The chemical problem at this site is to cover a mostly helical surface on which exposed aromatic and aliphatic side chains lie among amides, histidines and charges. A binder has to bury the greasy parts without stranding the polar ones. The target is an ISL3 family transposase from Catenibacterium, possibly just one domain of it, and the binder is a 69-residue minibinder. Every structure and binding verdict here comes from prediction, not measurement.

Target sequence: MRNQYFPGAVLLCDSFHVIKNINKVLDDIRIKVGKRYQKDSTEYYLLKKFHFLILKNYNDIPFNKARYNKKLKRYIDYHQLLEIILSIDKELTEAYNLKEQYIAFNHYANSETCREWLSRIIQEYATSGITGFISLSGTLINWFDEICAS

Starting binder: DDYDDYYYDDYYYYNIDREQLVLLKKYVRKQGGRMSRAEVKYYIKIVKKHFRNKRQRRKAIRWLRRRLR

Modelled complex:
Amino acid sequence: MRNQYFPGAVLLCDSFHVIKNINKVLDDIRIKVGKRYQKDSTEYYLLKKFHFLILKNYNDIPFNKARYNKKLKRYIDYHQLLEIILSIDKELTEAYNLKEQYIAFNHYANSETCREWLSRIIQEYATSGITGFISLSGTLINWFDEICAS
Amino acid sequence: DDYDDYYYDDYYYYNIDREQLVLLKKYVRKQGGRMSRAEVKYYIKIVKKHFRNKRQRRKAIRWLRRRLR
Repeated sequence: MRNQYFPGAVLLCDSFHVIKNINKVLDDIRIKVGKRYQKDSTEYYLLKKFHFLILKNYNDIPFNKARYNKKLKRYIDYHQLLEIILSIDKELTEAYNLKEQYIAFNHYANSETCREWLSRIIQEYATSGITGFISLSGTLINWFDEICAS
Repeated sequence: DDYDDYYYDDYYYYNIDREQLVLLKKYVRKQGGRMSRAEVKYYIKIVKKHFRNKRQRRKAIRWLRRRLR
């Protein structure tokens, strides 16, 4: 049973549900895009082997030493890999950017900026043309006061 | 392969717990950056219940203990 006079618990619960749903939408798009490619294609290989790069926050991706990749026939690091993976599909790139918009809001919003910033995210999600993010815009509207109170 | 030990559940919950830790730190810093022993124990209990990623959970608990007044 959660203790209501410790607001940190509410904040953790709300954040869990929103970010979990964003991850699900993003990963579902990755899987859908992958199904359009032959299993021996470079695109299928990248989407399957390196899907963890899409789910990581951009700023958490380590600056690793470029390593030779036999499938791509060149030296490549994780940031270059992410760029190539996102370029495979326009909807995947947009979904990734929409995820990163919420991550930035989560990191940098404060009580003074939260309502306007979240309103902009809701608008971007609602007009994205991506069914999962359109649905998420409704979720964000429904929980607007709770998200900004945290 | 560079990430032979990666797991879907590890990465799926890693950024969720990562973002929850960000919010917890912002809340604690807004309250002055230090907490009573009772507050520390309470938030450790919440972290143990809600964080799914073991590494992020340990990081959060360690950080909370350092907030003790």

The binder lays its first helix along the target, while its second helix meets target Phe6, Gly8 and Ala9. Each mutant is compared with the working design, the best so far, which is initially the starting binder.

The first mutant combines p.Asp1Glu, p.Glu19Phe and p.Leu23Tyr, and gives a large predicted loss. In the binder's first helix, Glu19 hydrogen-bonds to target Asn57, Asn106 and His107, and Leu23 rests against target Leu11 and Asn106; Asp1, in a loop, makes no lasting contact. Phenylalanine cannot replace the carboxylate's bonds, but the mutant has no reliable placement, and the swaps cannot be judged separately.

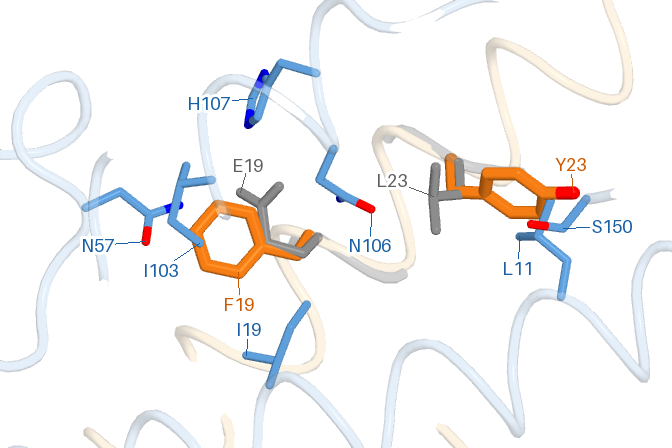
Swaps p.Glu19Phe and p.Leu23Tyr, laid onto the earlier pose near target Leu11, Asn57, Asn106 and His107, with old side chains gray, new ones orange and target residues blue. Each close-up shows one of several predicted models, with close polar atoms joined by dashes; the text follows the consensus of the predictions, so the two can differ.

With p.Glu19Leu, p.Gln20Phe and p.Leu23Gln, the binder comes out far behind in the prediction. Besides changing positions 19 and 23, this removes the glutamine that touches target Leu12 and Phe16 and hydrogen-bonds to the Leu12 backbone. No dependable complex emerges, and any of the swaps could contribute.

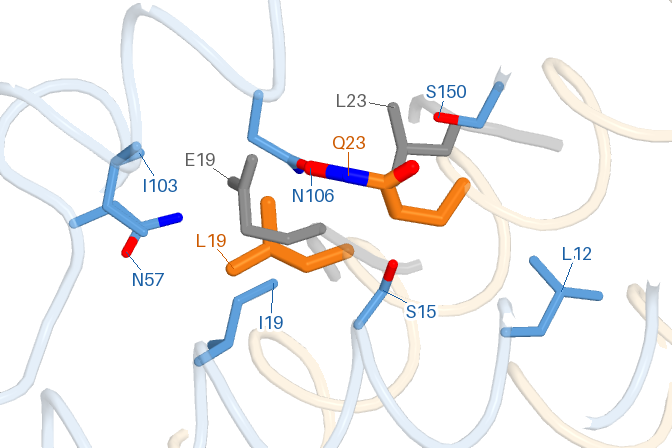
Swaps p.Glu19Leu and p.Leu23Gln near target Leu12, Ile19, Asn57 and Asn106.

On its own, p.Glu19Leu is predicted to be strongly deleterious. Leucine could in principle preserve glutamate's contact with target Ile19 and Ile103, but not its side-chain hydrogen bonds. The model no longer settles on a pose, which suggests that those polar links anchor the helix.

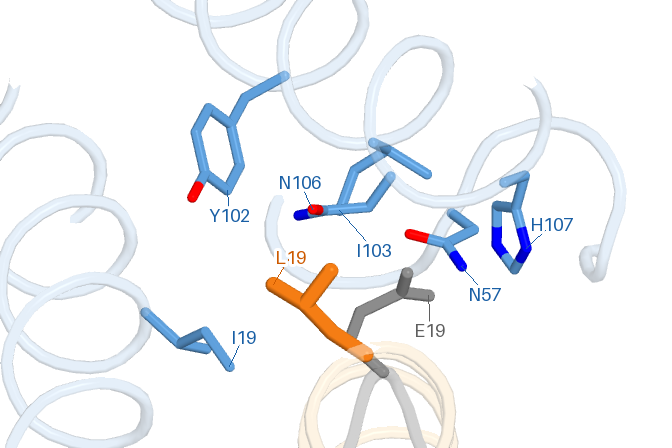
Swap p.Glu19Leu among target Ile19, Asn57, Ile103, Asn106 and His107.

Together, p.Asp1Thr, p.Ile16His and p.Ile46Leu make the binder less likely to bind, by the model. Binder Ile16 lies against target Phe16, Ile19 and Lys20, and Ile46, in the second helix, covers target Ala9. A polar imidazole may suit that greasy patch poorly, though the uncertain pose and accompanying swaps leave this unproven.

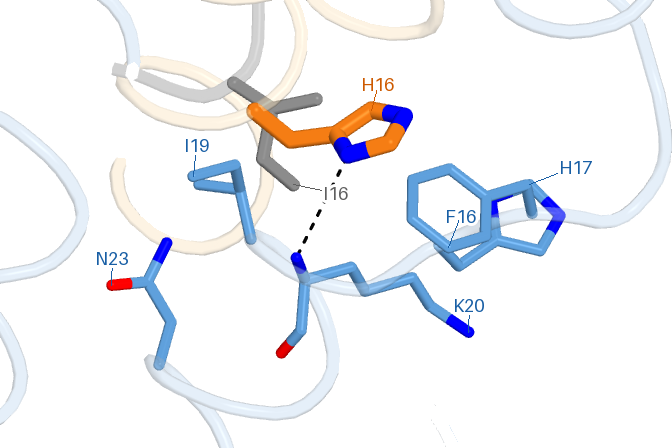
Swap p.Ile16His beside target Phe16, Ile19, Lys20 and Asn23.

The smaller step p.Ile16Val is predicted to be about neutral. Valine still reaches target Phe16, Ile19 and Lys20, and binder Glu39 picks up a contact with target Tyr5. Isoleucine's extra carbon seems dispensable, but the working design stays as it is.

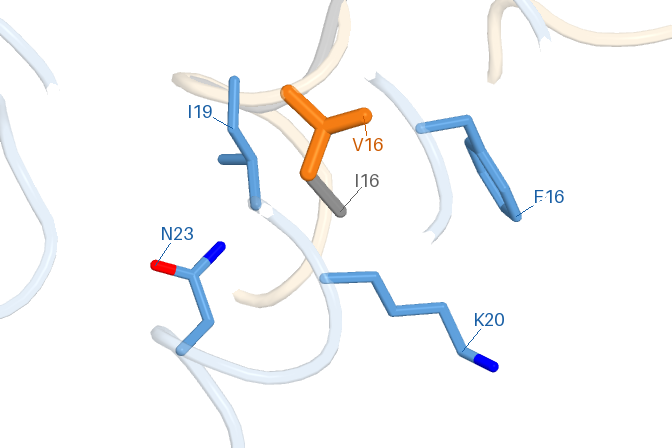
Swap p.Ile16Val beside target Phe16, Ile19 and Lys20.

For p.Gln20Ala, the result is a predicted gain. Alanine gives up glutamine's contact and hydrogen bond with target Leu12 but still touches Phe16, and binder His50 and Phe51 now reach that ring too. Removing a polar amide plausibly lets the binder close around the exposed aromatic. This mutant becomes the working design.

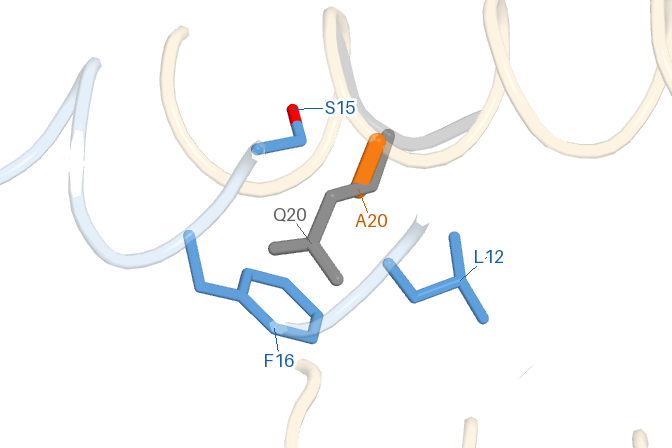
Swap p.Gln20Ala facing target Leu12, Ser15 and Phe16.

The swap p.Val22Phe is predicted to diminish binding. Like valine, the ring leans on target His107, but hydrogen bonds disappear between the binder's Glu19 backbone and target Asn106, and between binder Lys26 and the Asn106 backbone. The extra bulk probably nudges the helix away from these partners.

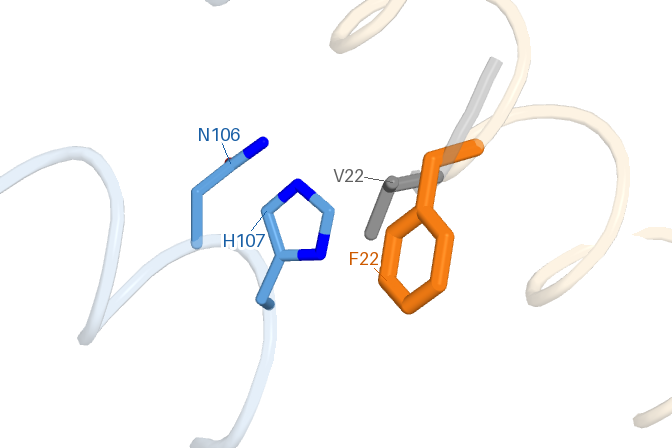
Swap p.Val22Phe next to target Asn106 and His107.

Combining p.Glu19Ala, p.Ala20Val and p.Leu24Phe brings a large predicted loss. The first-helix side chains touching target Phe16 and Leu12, at 20 and 24 respectively, both grow, while the carboxylate at 19 goes. The model finds no convincing arrangement; the missing glutamate could suffice, given p.Glu19Leu, so little is learned about the others.

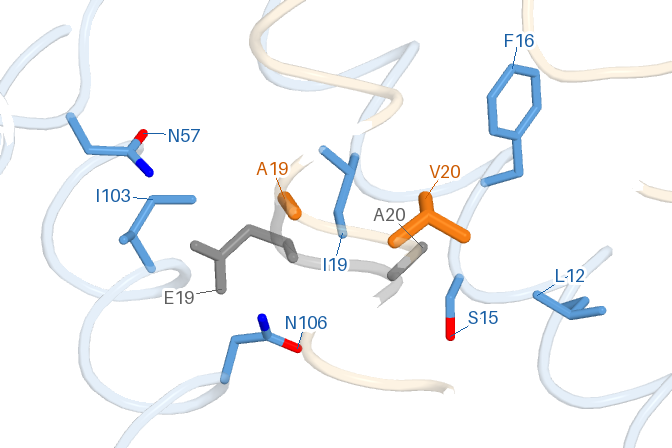
Swaps p.Glu19Ala and p.Ala20Val near target Leu12, Phe16, Asn57 and Asn106.

The mutant p.Val22Tyr comes out behind in the prediction. Tyrosine keeps the contact with target His107 and adds a hydrogen bond to its backbone, and binder Tyr8 gains one to target Asp27. However, the same Asn106 bonds vanish as with phenylalanine, and binder Tyr3 leaves target Phe52. An aromatic ring at 22 apparently costs more than the new bonds repay.

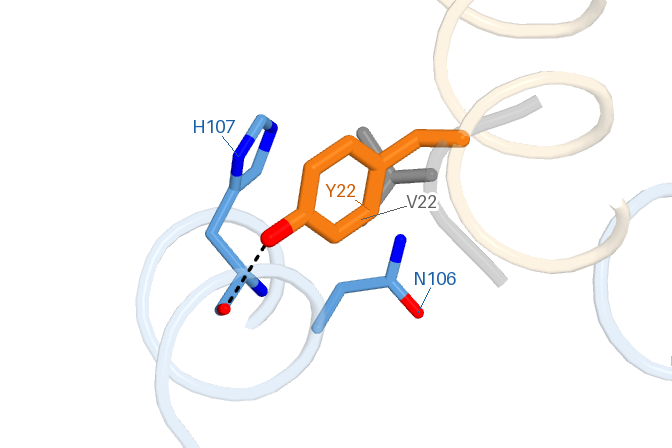
Swap p.Val22Tyr next to target Asn106 and His107.

The set p.Tyr12Trp, p.Ile16Leu and p.Tyr43Lys is predicted to diminish binding sharply. Binder Tyr12 sits on target Leu55 and Ile16 on the Phe16 patch, while Tyr43, in the second helix, covers target Phe6 and Gly8 and bonds to the Gly8 backbone. Lysine trades that flat ring for a flexible charge, but without a trustworthy pose no single swap can be blamed.

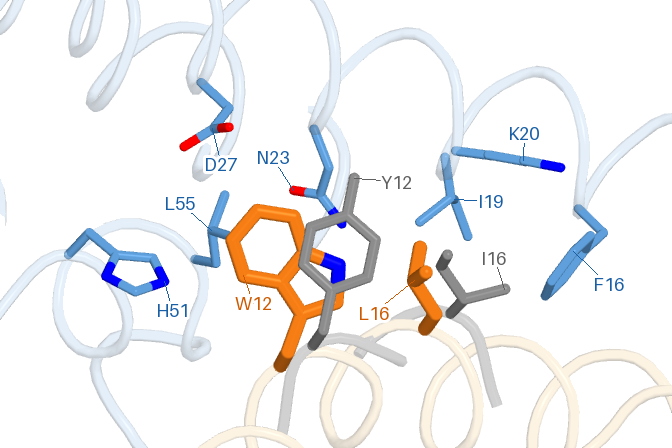
Swaps p.Ile16Leu and p.Tyr12Trp near target Phe16, Ile19, Asn23 and Leu55.

Removing a hydroxyl with p.Tyr8Phe leaves predicted binding essentially unchanged. This first-helix tyrosine only grazes target His51, and phenylalanine settles more fully against it. The contact seems peripheral, and the swap is not kept.

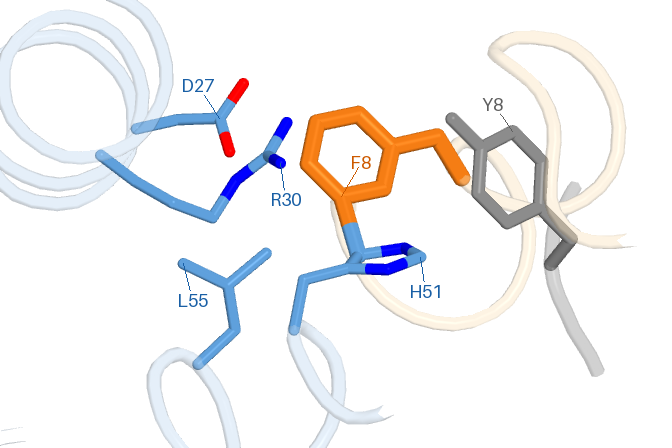
Swap p.Tyr8Phe near target Asp27, His51 and Leu55, with the old binder laid onto the new pose.

A mutant carrying p.Ala20Lys, p.Tyr43Trp and p.Phe51Arg is much less likely to bind, by the model. Binder Ala20 and the loop residue Phe51 both touch target Phe16, so the swaps bring positive charges to a hydrophobic ring while enlarging the side chain over target Phe6 and Gly8. Either burying charge or crowding could hurt, and the pose is too uncertain to tell which.

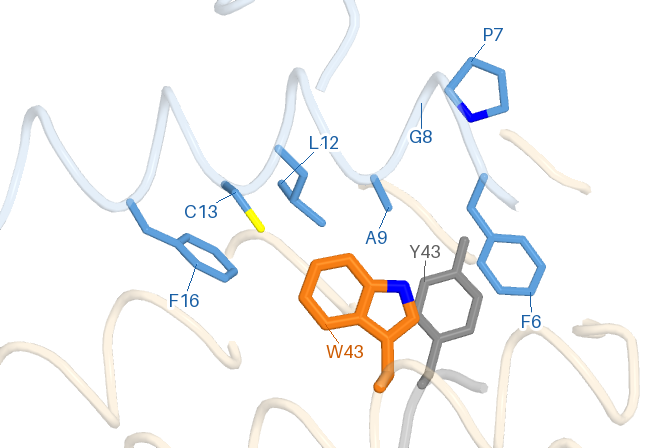
Swap p.Tyr43Trp near target Phe6, Gly8, Ala9 and Leu12.

The combination p.Tyr11Asp, p.Ala20Met and p.Tyr27Val yields a large predicted gain. All lie in the first helix. Aspartate only brushes target Phe52, where tyrosine had packed. Methionine extends alanine's contact with target Phe16 to Ile19 and Lys20, and valine meets target Gly8 and Leu12 where tyrosine met Pro7 and Gly8.

The binder also shifts. Its Ile16 leaves target Phe16 and Ile19 for Asn23, Asn15 loses its bond to Asn23, Val22 gains target Asn106, and Leu23 gains Leu12. Flexible, nonpolar methionine looks well suited to this patch, but no swap is isolated, so the credit belongs to the set. All three are carried into the working design.

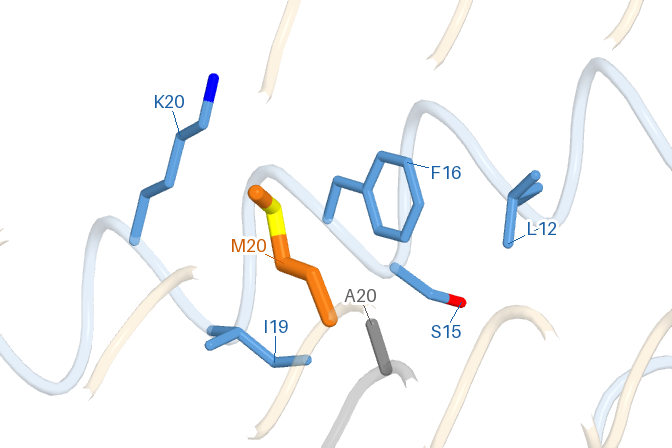
Swap p.Ala20Met among target Leu12, Phe16, Ile19 and Lys20.

The charge reversal p.Glu39Lys is predicted to be deleterious. Both side chains lie against target Phe6 from the second helix, so the contacts do not explain the loss.

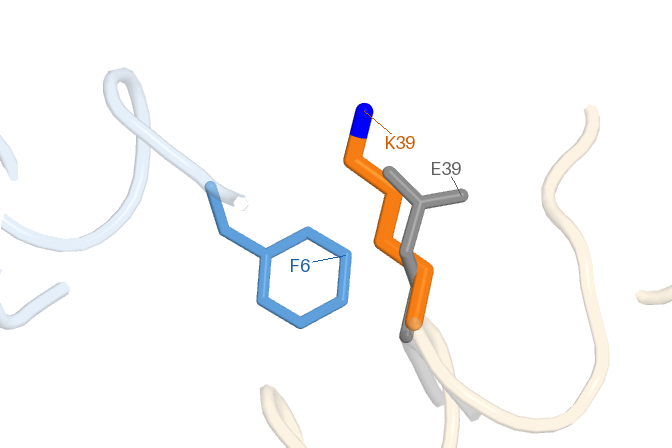
Swap p.Glu39Lys beside target Phe6.

With p.Asn15Gly, the binder is less likely to bind, by the model. Asparagine hydrogen-bonds to the backbone of target Leu55, whereas glycine merely skims Asn57, and binder Val22 also loses target His107. The missing bond is a likely cause, and glycine may additionally loosen the first helix.

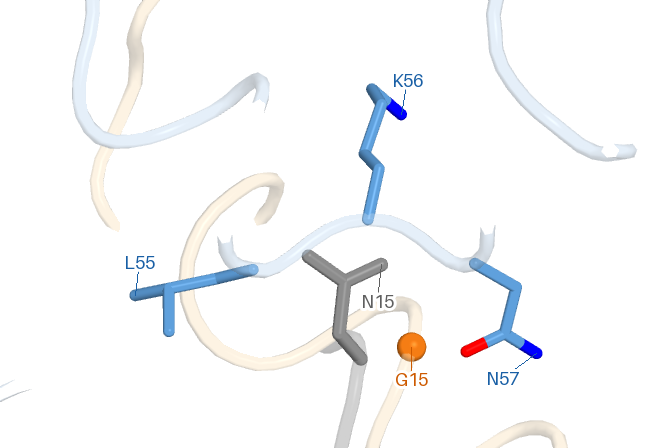
Swap p.Asn15Gly near target Leu55, Lys56 and Asn57.

At the binder's N-terminus, p.Asp2Ala is predicted to be roughly neutral. Neither residue makes a persistent contact from this loop, and the working design keeps aspartate.

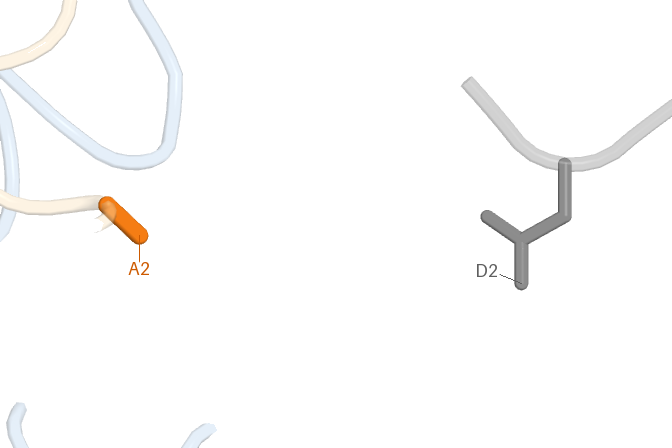
Swap p.Asp2Ala, with the old binder laid onto the new pose and no target residue close enough to draw.

Adding a hydroxyl through p.Phe51Tyr gives a predicted loss. The ring remains on target Phe16, and binder Lys30 gains a bond to the target Glu146 backbone. But binder Leu23 trades target Leu12 for Asn106, and Val22 loses His107. The hydroxyl may disturb the seating of the binder around the hydrophobic patch.

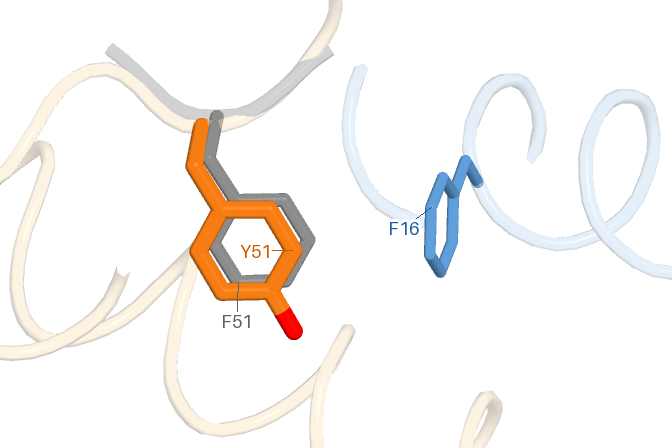
Swap p.Phe51Tyr against target Phe16.

The best design overall carries p.Tyr11Asp, p.Gln20Met and p.Tyr27Val relative to the start. It comes out far ahead of the starting binder in the prediction, with a confidently modelled interface.

Final binder: DDYDDYYYDDDYYYNIDREMLVLLKKVVRKQGGRMSRAEVKYYIKIVKKHFRNKRQRRKAIRWLRRRLR

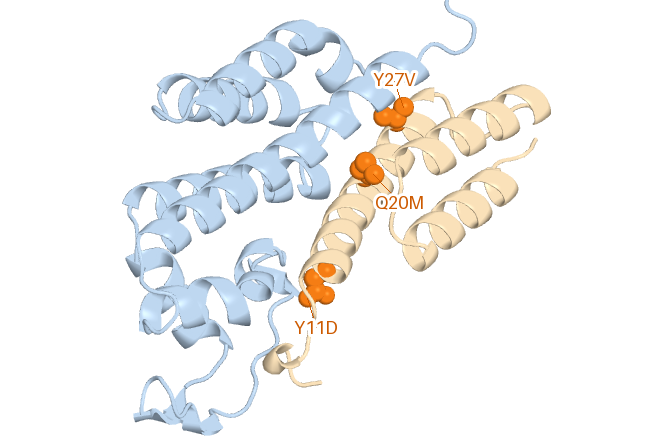
The final complex, with the target pale blue, the binder pale orange and side chains that differ from the start as orange spheres.

The predictions favor a polar anchor beside a nonpolar core. Binder position 19 should be glutamate, bonding to target Asn57, Asn106 and His107; every mutant lacking it suffers a large predicted loss. Asparagine at 15 is favored for reaching the target Leu55 backbone. Binder Arg18 adds a salt bridge to target Asp60, and Lys26 a bond to the Asn106 backbone, though neither is tested by a swap.

Over target Leu12, Phe16 and Ile19, the model favors nonpolar side chains: Met20, Leu23, Leu24, Val27, Ile46 and Phe51 in the final binder. Of these, the support for methionine and valine comes only as a package with Asp11. Position 22 does better with compact valine, and position 39 with glutamate, while the swaps at 2 and 8 and the trimming of 16 to valine matter little. The predictions argue against hydrophobic replacements at 19, aromatic rings at 22, glycine at 15, lysine at 39 and an added hydroxyl at 51.